Client: The target is a UspA domain-containing protein from Capitella teleta: MADEQKTTVIIAVDGSEHSKSAIACYVNRIHRPGNHVVLSHVIELPDVSHARESHMSPALLRELWEEEMGKSTEIEKKYQEWMKGHGVADVKIRLEGGLKAGQVICRVADEEHACMIVTGTRGLGTIRRTILGSVSDYLIHHSNCPVVVCRHSTD

The starting minibinder is: MEEVEELFEKLKEAMEELGIEPEELAEVFEEALENKLDVNSFRMIVKMLFIAAAGGELSEEYQELIDAVFSLVRKGEVTPEELYEKYKEVMGLN

Predicted starting complex, target first:
Amino acid sequence: MADEQKTTVIIAVDGSEHSKSAIACYVNRIHRPGNHVVLSHVIELPDVSHARESHMSPALLRELWEEEMGKSTEIEKKYQEWMKGHGVADVKIRLEGGLKAGQVICRVADEEHACMIVTGTRGLGTIRRTILGSVSDYLIHHSNCPVVVCRHSTD
Amino acid sequence: MEEVEELFEKLKEAMEELGIEPEELAEVFEEALENKLDVNSFRMIVKMLFIAAAGGELSEEYQELIDAVFSLVRKGEVTPEELYEKYKEVMGLN
């Protein structure tokens, strides 16, 4: 009984304006007191395809990754603070690196036992000719829980 | 530890296909341990090594294999130091 009252919601974010809209939509229209929110950010790995021509030391690999982590961490902390300031008390940040964001987010949702994934229509790398970006499209087709797609007015 | 050995045997095959010498990954282990990287950061720089060797794109199979290795560390079933010792054992490094 008590376990069924716990509601974990994943919000898929990437720092884009669509992510900001998804967060605002969640806060204003979806959130209920007691929800556990996980901000799931998938960090794309740096492009190292050209590094093969130059020897890529382990230290350089570490520095490249730490730079990406630092940028993402700052963005996520701002989202977390904003949400807490708007009445969402329980917000956790989950940063994951990966090549296929949709798959990573689905895995995170399963691991967190999420009852819902909230996402925007598009992300940073989305081709504007489509109505849904690749990530949101993947989530709709493969998620084991409900997916809420939040539209941005300028889509 | 037997699960770790099985995963590293599979990883060895991936490394042979991609042209990654055992010493190259050992250097990444050394870097991660010396800098006390958290498990997620450690996993990601290993993926970066494999991606570079693969020419920019790493198959889902190989990504999952790397993830499986590091999930054991995340769950606390093996320490990063134990993982490295087993890696050296499987690869025949001293």
């Amino acid at each position: 009984m008590a376990d069924e009252q716990k509601t974990t919601v994943i919000i898929a974010v990437d720092g884009s304006e669509h992510s900001k809209s998804a967060i605002a939509c969640y806060v204003n229209r979806i959130h209920r007191p007691g929800n556990h929110v996980v901000l799931s950010h998938v960090i794309e790995l740096p492009d190292v395809s050209h590094a093969r021509e130059s020897h890529m030391s382990p230290a350089l690999l570490r520095e490249l990754w730490e730079e990406e982590m630092g940028k993402s961490t700052e963005i996520e902390k701002k989202y977390q603070e904003w949400m807490k300031g708007h009445g969402v008390a329980d917000v956790k940040i989950r940063l994951e690196g990966g090549l296929k964001a949709g798959q990573v987010i689905c895995r995170v949702a399963d691991e967190e036992h999420a009852c819902m994934i909230v996402t925007g229509t598009r992300g940073l790398g989305t081709i504007r000719r489509t109505i849904l970006g690749s990530v949101s499209d993947y989530l709709i087709h493969h998620s084991n829980c409900p997916v809420v797609v939040c539209r941005h007015s300028t889509d | 530890m037997e699960e770790v050995e099985e995963l590293f045997e599979k990883l060895k095959e991936a490394m042979e296909e991609l042209g990654i010498e055992p010493e190259e990954l050992a250097e990444v282990f050394e870097e991660a341990l010396e800098n006390k990287l958290d498990v997620n950061s450690f996993r990601m720089i290993v993926k970066m090594l494999f991606i570079a060797a693969a020419g920019g794109e790493l198959s889902e199979e190989y990504q999952e294999l790397i993830d499986a290795v590091f999930s054991l560390v995340r769950k606390g079933e093996v320490t990063p130091e134990e993982l490295y010792e087993k890696y050296k054992e499987v690869m025949g490094l001293n």

Consultant: All structures and binding changes here are predictions, not measurements.

Client: What does V28→Y + E31→Q + L37→Q + E60→Q do? In the binder, V28 and E31 rest on target P58, E31 and L37 meet target R62, and E60 pairs with target K100.

Consultant: This mutant is predicted to bind worse. Y28 adds contact with target L61, but the salt bridges to R62 and K100 disappear. Neutral glutamines can hydrogen-bond but cannot balance those positive charges, which may explain the loss.

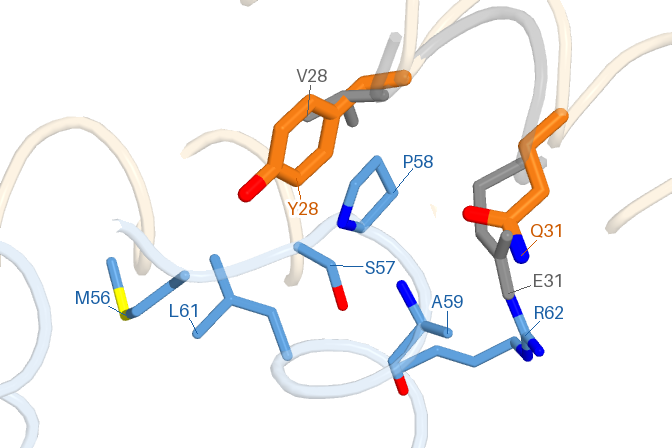
Binder E31→Q and V28→Y near target P58, A59, L61 and R62, with old side chains gray, new ones orange and target residues blue. Here and below, any dashes link polar atoms that lie close in one sampled model; the text counts only contacts that most of the models share.

Client: What about S41→F + A52→L + G56→A? S41 hydrogen-bonds to target W65, A52 touches target V48, and G56 grazes target S49.

Consultant: The modelled interface deteriorates sharply, leaving no reliable placement for the binder. Every substitution adds bulk, so crowding is plausible, but I cannot say where.

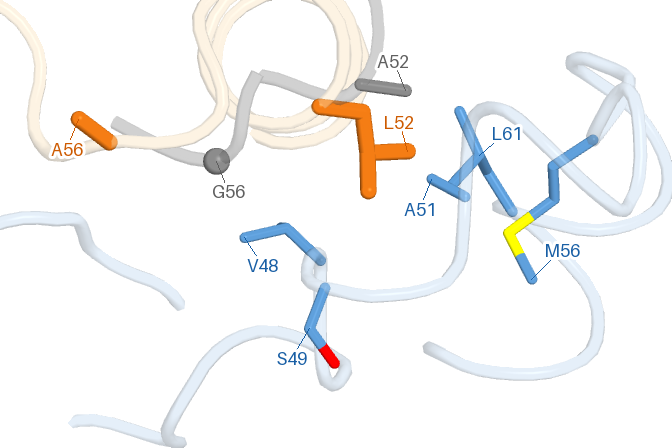
Binder A52→L and G56→A near target V48, S49 and L61.

Client: And N40→H + M44→A + Q63→E? On helix 3, N40 skims target W65 and the L95–G97 strand, while M44 contacts target L45, W65 and G97. Q63, on helix 4, touches target L99.

Consultant: The combination is predicted to be beneficial and becomes the reference. E63 hydrogen-bonds to the backbone of target L99 and K100, H40 stays peripheral, and A44 keeps contact with W65, which binder S41 now also leans against. A carboxylate suits exposed backbone NH groups, and alanine may let the helix sit closer, though their contributions cannot be separated.

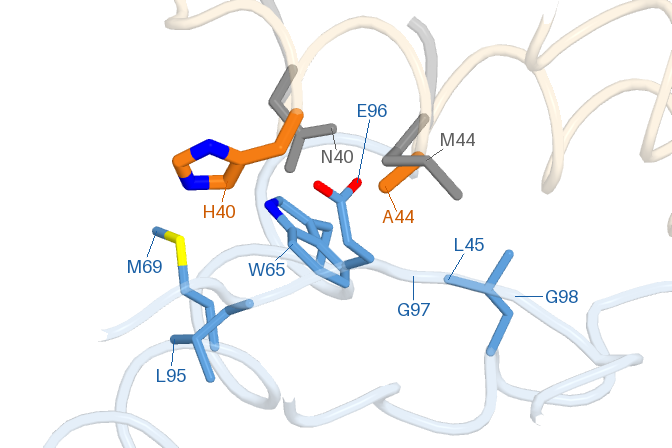
Binder M44→A and N40→H near target L45, W65 and L95–G98.

Client: How does A44→F + K47→D + E60→L + E64→Q fare? A44 sits against target W65, K47 hydrogen-bonds to target G97's backbone, and E60 to target Y138. E64 lies near target Q103 and R107.

Consultant: It is predicted to bind much worse, and no dependable complex emerges. Phenylalanine may not fit beside W65, and neither aspartate nor leucine can donate the hydrogen bond its predecessor might supply. The cause remains uncertain.

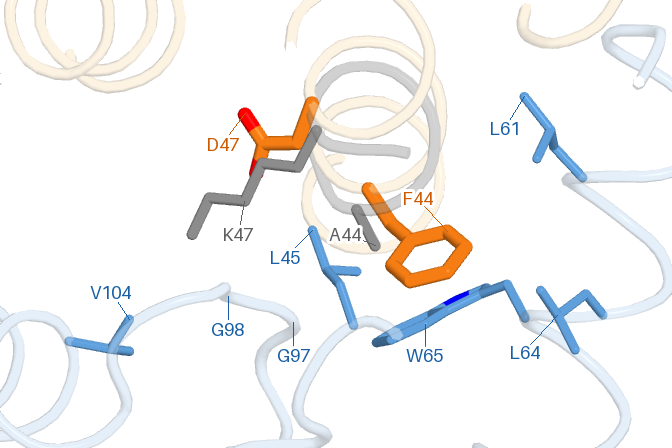
Binder A44→F and K47→D near target L45, W65 and G97.

Client: Consider R43→Y + M48→Q. R43 forms a salt bridge with target E96, and M48 nestles among target L45, P46, V48, L61 and L64.

Consultant: The pair is predicted to be deleterious. Y43 only brushes the target, and Q48 retains just L61. A polar amide probably suits that hydrophobic patch poorly, and the lost salt bridge may add to the cost.

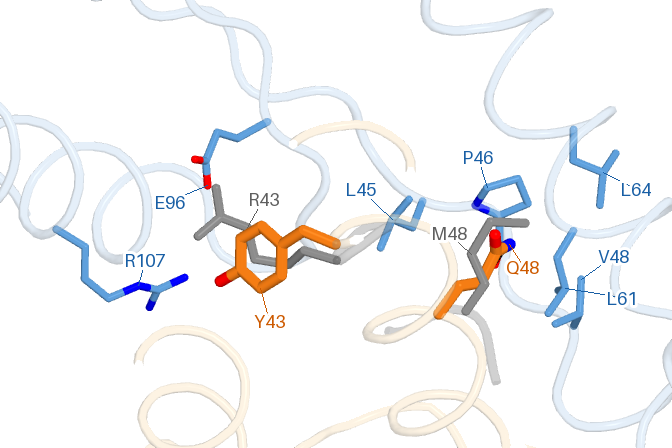
Binder M48→Q and R43→Y near target L45, V48, L61, L64 and E96.

Client: What happens with E63→D + R74→E? E63 holds the backbone of target L99 and K100. R74, on helix 4, pairs with target E111 and E112 but lies near positive K92 and R94.

Consultant: This is predicted to be neutral, so the reference stays. The shorter D63 loses steady contact. E74 gains a salt bridge with R94 but faces the target's glutamates, trading one attraction and repulsion for another. The substitutions could each matter little, or could offset each other.

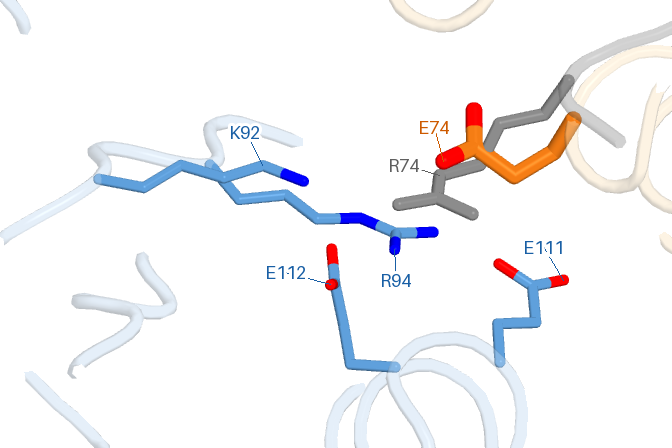
Binder R74→E among target K92, R94, E111 and E112.

Client: And E63→D + D67→R? E63 has those backbone bonds, and D67 lies against target R107.

Consultant: The modelled interface deteriorates. D63 again falls out of contact. R67 reaches target E111 but puts positive charge beside R107, while binder R74 loses its own bridge to E111. Since the previous mutant also has D63, suspicion falls on R67, although E74 may have masked a cost there.

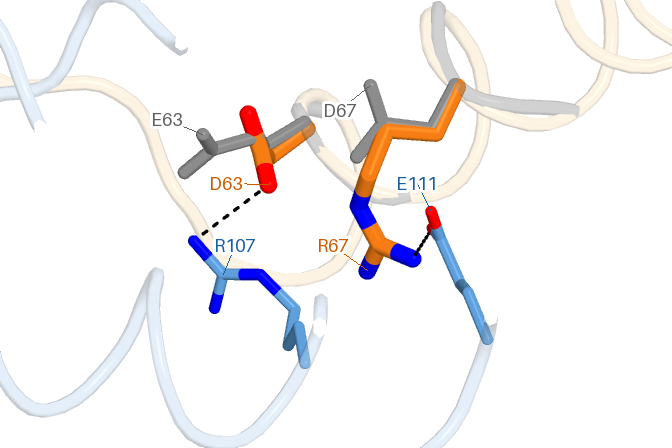
Binder E63→D and D67→R with target R107 and E111, the old binder overlaid on the new pose.

Client: What of V28→I + E31→Q, on helix 2? Both residues touch target P58, and E31 also contacts target A59 and pairs with R62.

Consultant: The mutant is predicted to bind far worse. I28 still meets P58, while Q31 leaves it and makes a hydrogen bond to R62 in place of the salt bridge. The missing charge is the likelier cause, echoing the earlier Q31 mutant.

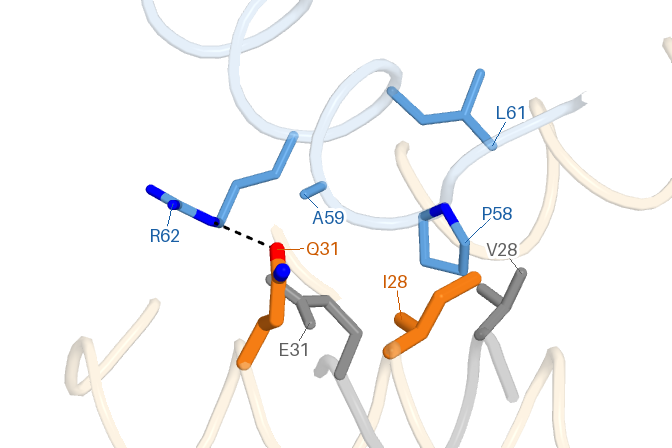
Binder E31→Q and V28→I near target P58, A59 and R62.

Client: How about E31→F + L58→R + E63→L? E31 pairs with target R62, the loop residue L58 grazes target L99 and K100, and E63 bonds to their backbone.

Consultant: These are predicted to be strongly deleterious together. F31 covers the same target residues without a salt bridge, and L63 touches L99 without hydrogen bonds. R58 gains a bridge to target E44, apparently too little to replace those polar anchors.

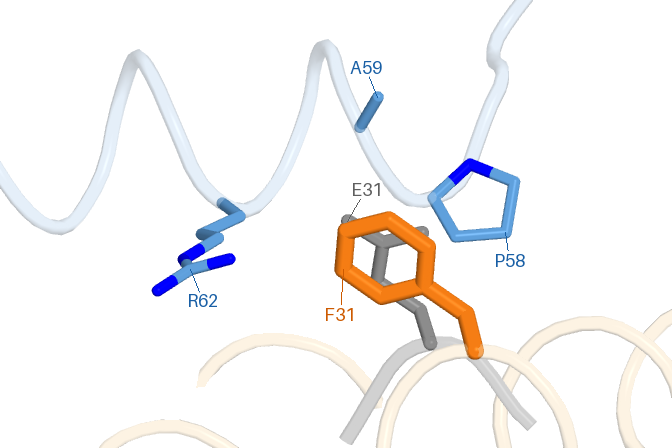
Binder E31→F against target P58, A59 and R62.

Client: What does V28→I + M48→L give? V28 touches target P58, and M48 fills the patch around target L45 and L61.

Consultant: The modelled interface improves, making this the reference. I28 stays on P58, and L48 keeps the patch except for target L64. Both remain hydrophobic, but the contacts do not clearly explain the gain. Finding I28 in an improved mutant strengthens the case against Q31 earlier.

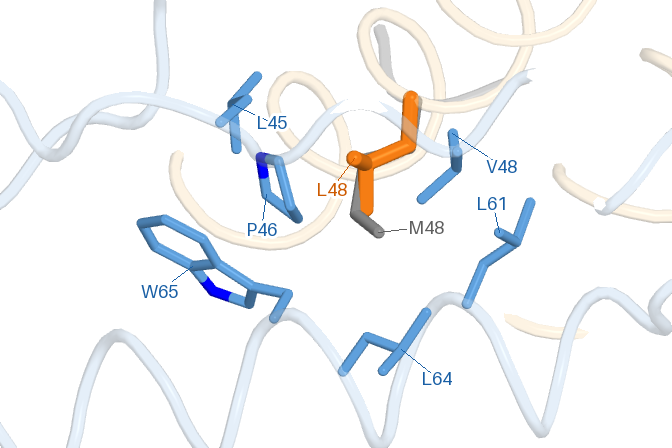
Binder M48→L among target L45, P46, V48, L61 and L64.

Client: Now M1→S + E3→I + L48→M + R74→D? M1 and E3 have no lasting target contact. L48 occupies the hydrophobic patch, and R74 pairs with target E112 near positive K92 and R94.

Consultant: It is predicted to bind better and takes over as the reference. M48 regains target L64, and D74 pairs with R94, though close to target E111. S1 and I3 stay off the interface. Fuller packing or the new charge pair could help, but neither is tested alone.

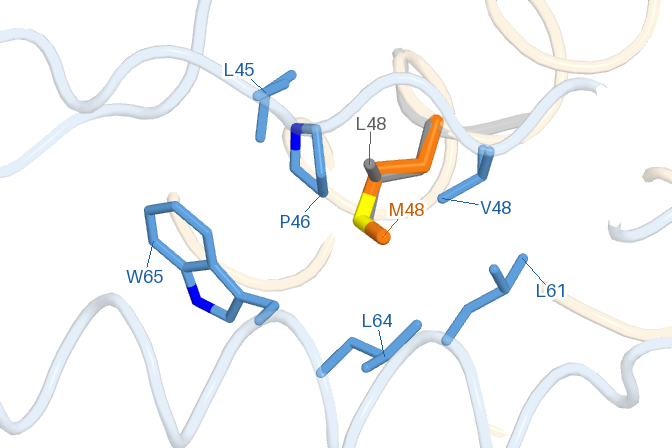
Binder L48→M among target L45, P46, V48, L61 and L64.

Client: What follows from H40→D + I45→F + L58→P? H40 touches target E96, I45 lies on target L61 and R62, and L58 on target L99.

Consultant: Predicted binding is much worse, with no trustworthy pose. Aspartate could repel E96, phenylalanine could crowd the target helix, and proline could distort the binder's loop. Any might be responsible.

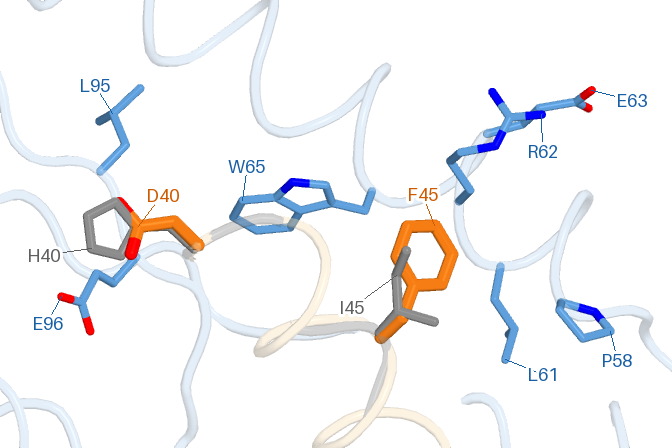
Binder I45→F and H40→D near target L61, R62 and E96, the mutant overlaid on the earlier design's pose.

Client: And E27→K + I45→K + M48→L? E27 skims target P58, I45 contacts target L61 and R62, and M48 sits in its patch.

Consultant: The modelled interface deteriorates greatly and the binder shifts. K27 makes no steady contact, K45 leaves L61 to pair with target E66, and the bonds to target R52 vanish. L48 slides toward target R62 and W65. Because leucine is tolerated there earlier, a charge at hydrophobic position 45 is the stronger suspect.

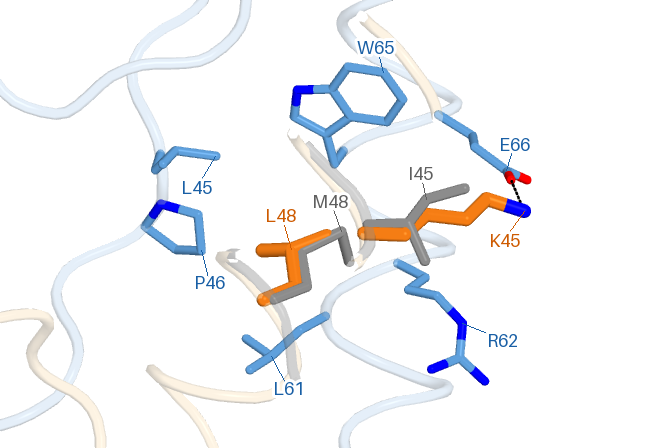
Binder M48→L and I45→K near target L61, R62, W65 and E66, the old binder overlaid on the new pose.

Client: What about I28→L + H40→R + D67→E? I28 rests on target P58, H40 on target E96, and D67 pairs with target R107.

Consultant: The mutant is predicted to be highly deleterious. The pose moves: L28 additionally touches target R62, R40 loses E96, and E67 meets R107 without the salt bridge. Even conservative substitutions may disturb this fit, though the larger arginine could equally be the cause.

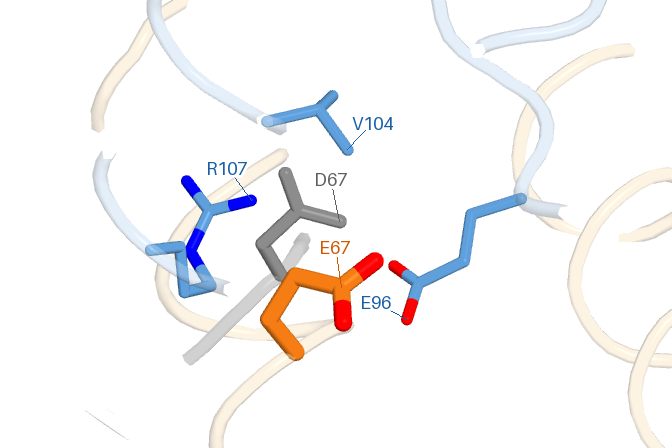
Binder D67→E near target E96, V104 and R107.

Client: How does E24→R + K47→D + S71→G do? E24 pairs with target R52, K47 bonds to target G97's backbone, and S71 to target E111.

Consultant: It is predicted to bind much worse, in a displaced pose. R24 turns to target E53, D47 loses the G97 bond, and G71 loses contact. Aspartate cannot donate to a backbone carbonyl as lysine does, and glycine may loosen helix 4, so several losses probably combine.

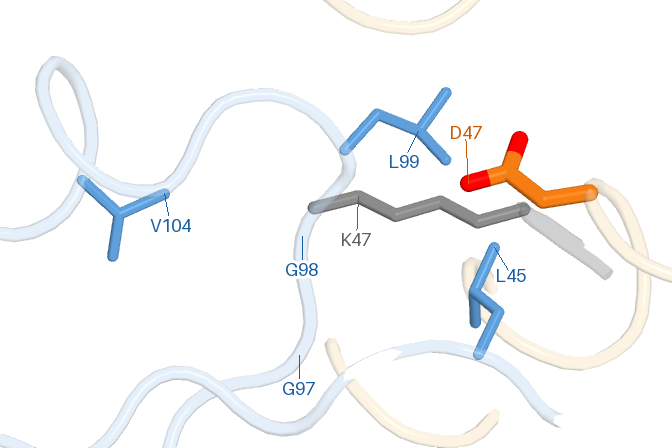
Binder K47→D near target L45, G97, G98 and L99.

Client: Which design comes out best, and what does this target want?

Consultant: The best carries M1→S + E3→I + V28→I + N40→H + M44→A + Q63→E + R74→D. It is predicted to bind far better than the start, with a confidently modelled interface: SEIVEELFEKLKEAMEELGIEPEELAEIFEEALENKLDVHSFRAIVKMLFIAAAGGELSEEYEELIDAVFSLVDKGEVTPEELYEKYKEVMGLN

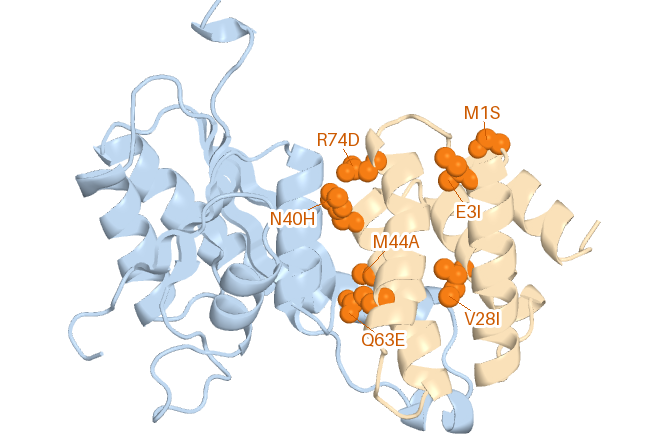
The final complex, target pale blue and binder pale orange, with side chains that differ from the start as orange spheres.

Consultant: The predictions favor a hydrophobic center on binder helix 3: methionine or leucine at 48 for the patch around target L45 and L61, isoleucine at 45, and small residues at 41 and 44 beside target W65. Binder I28 covers target P58.

Around that center, they favor acids facing the target's arginines: binder E31 for R62, E24 for R52 and D67 for R107. Binder K47 and E63 hold the target's G97–K100 backbone, although shortening E63 can be tolerated. Position 74 faces mixed charges and accepts either sign.

They disfavor removing E31's charge, reversing the charges at 24, 47 or 67, placing polar residues at 45 or 48, and adding aromatic bulk at 41, 44 or 45. Since every mutant combines substitutions, each of these preferences is an inference.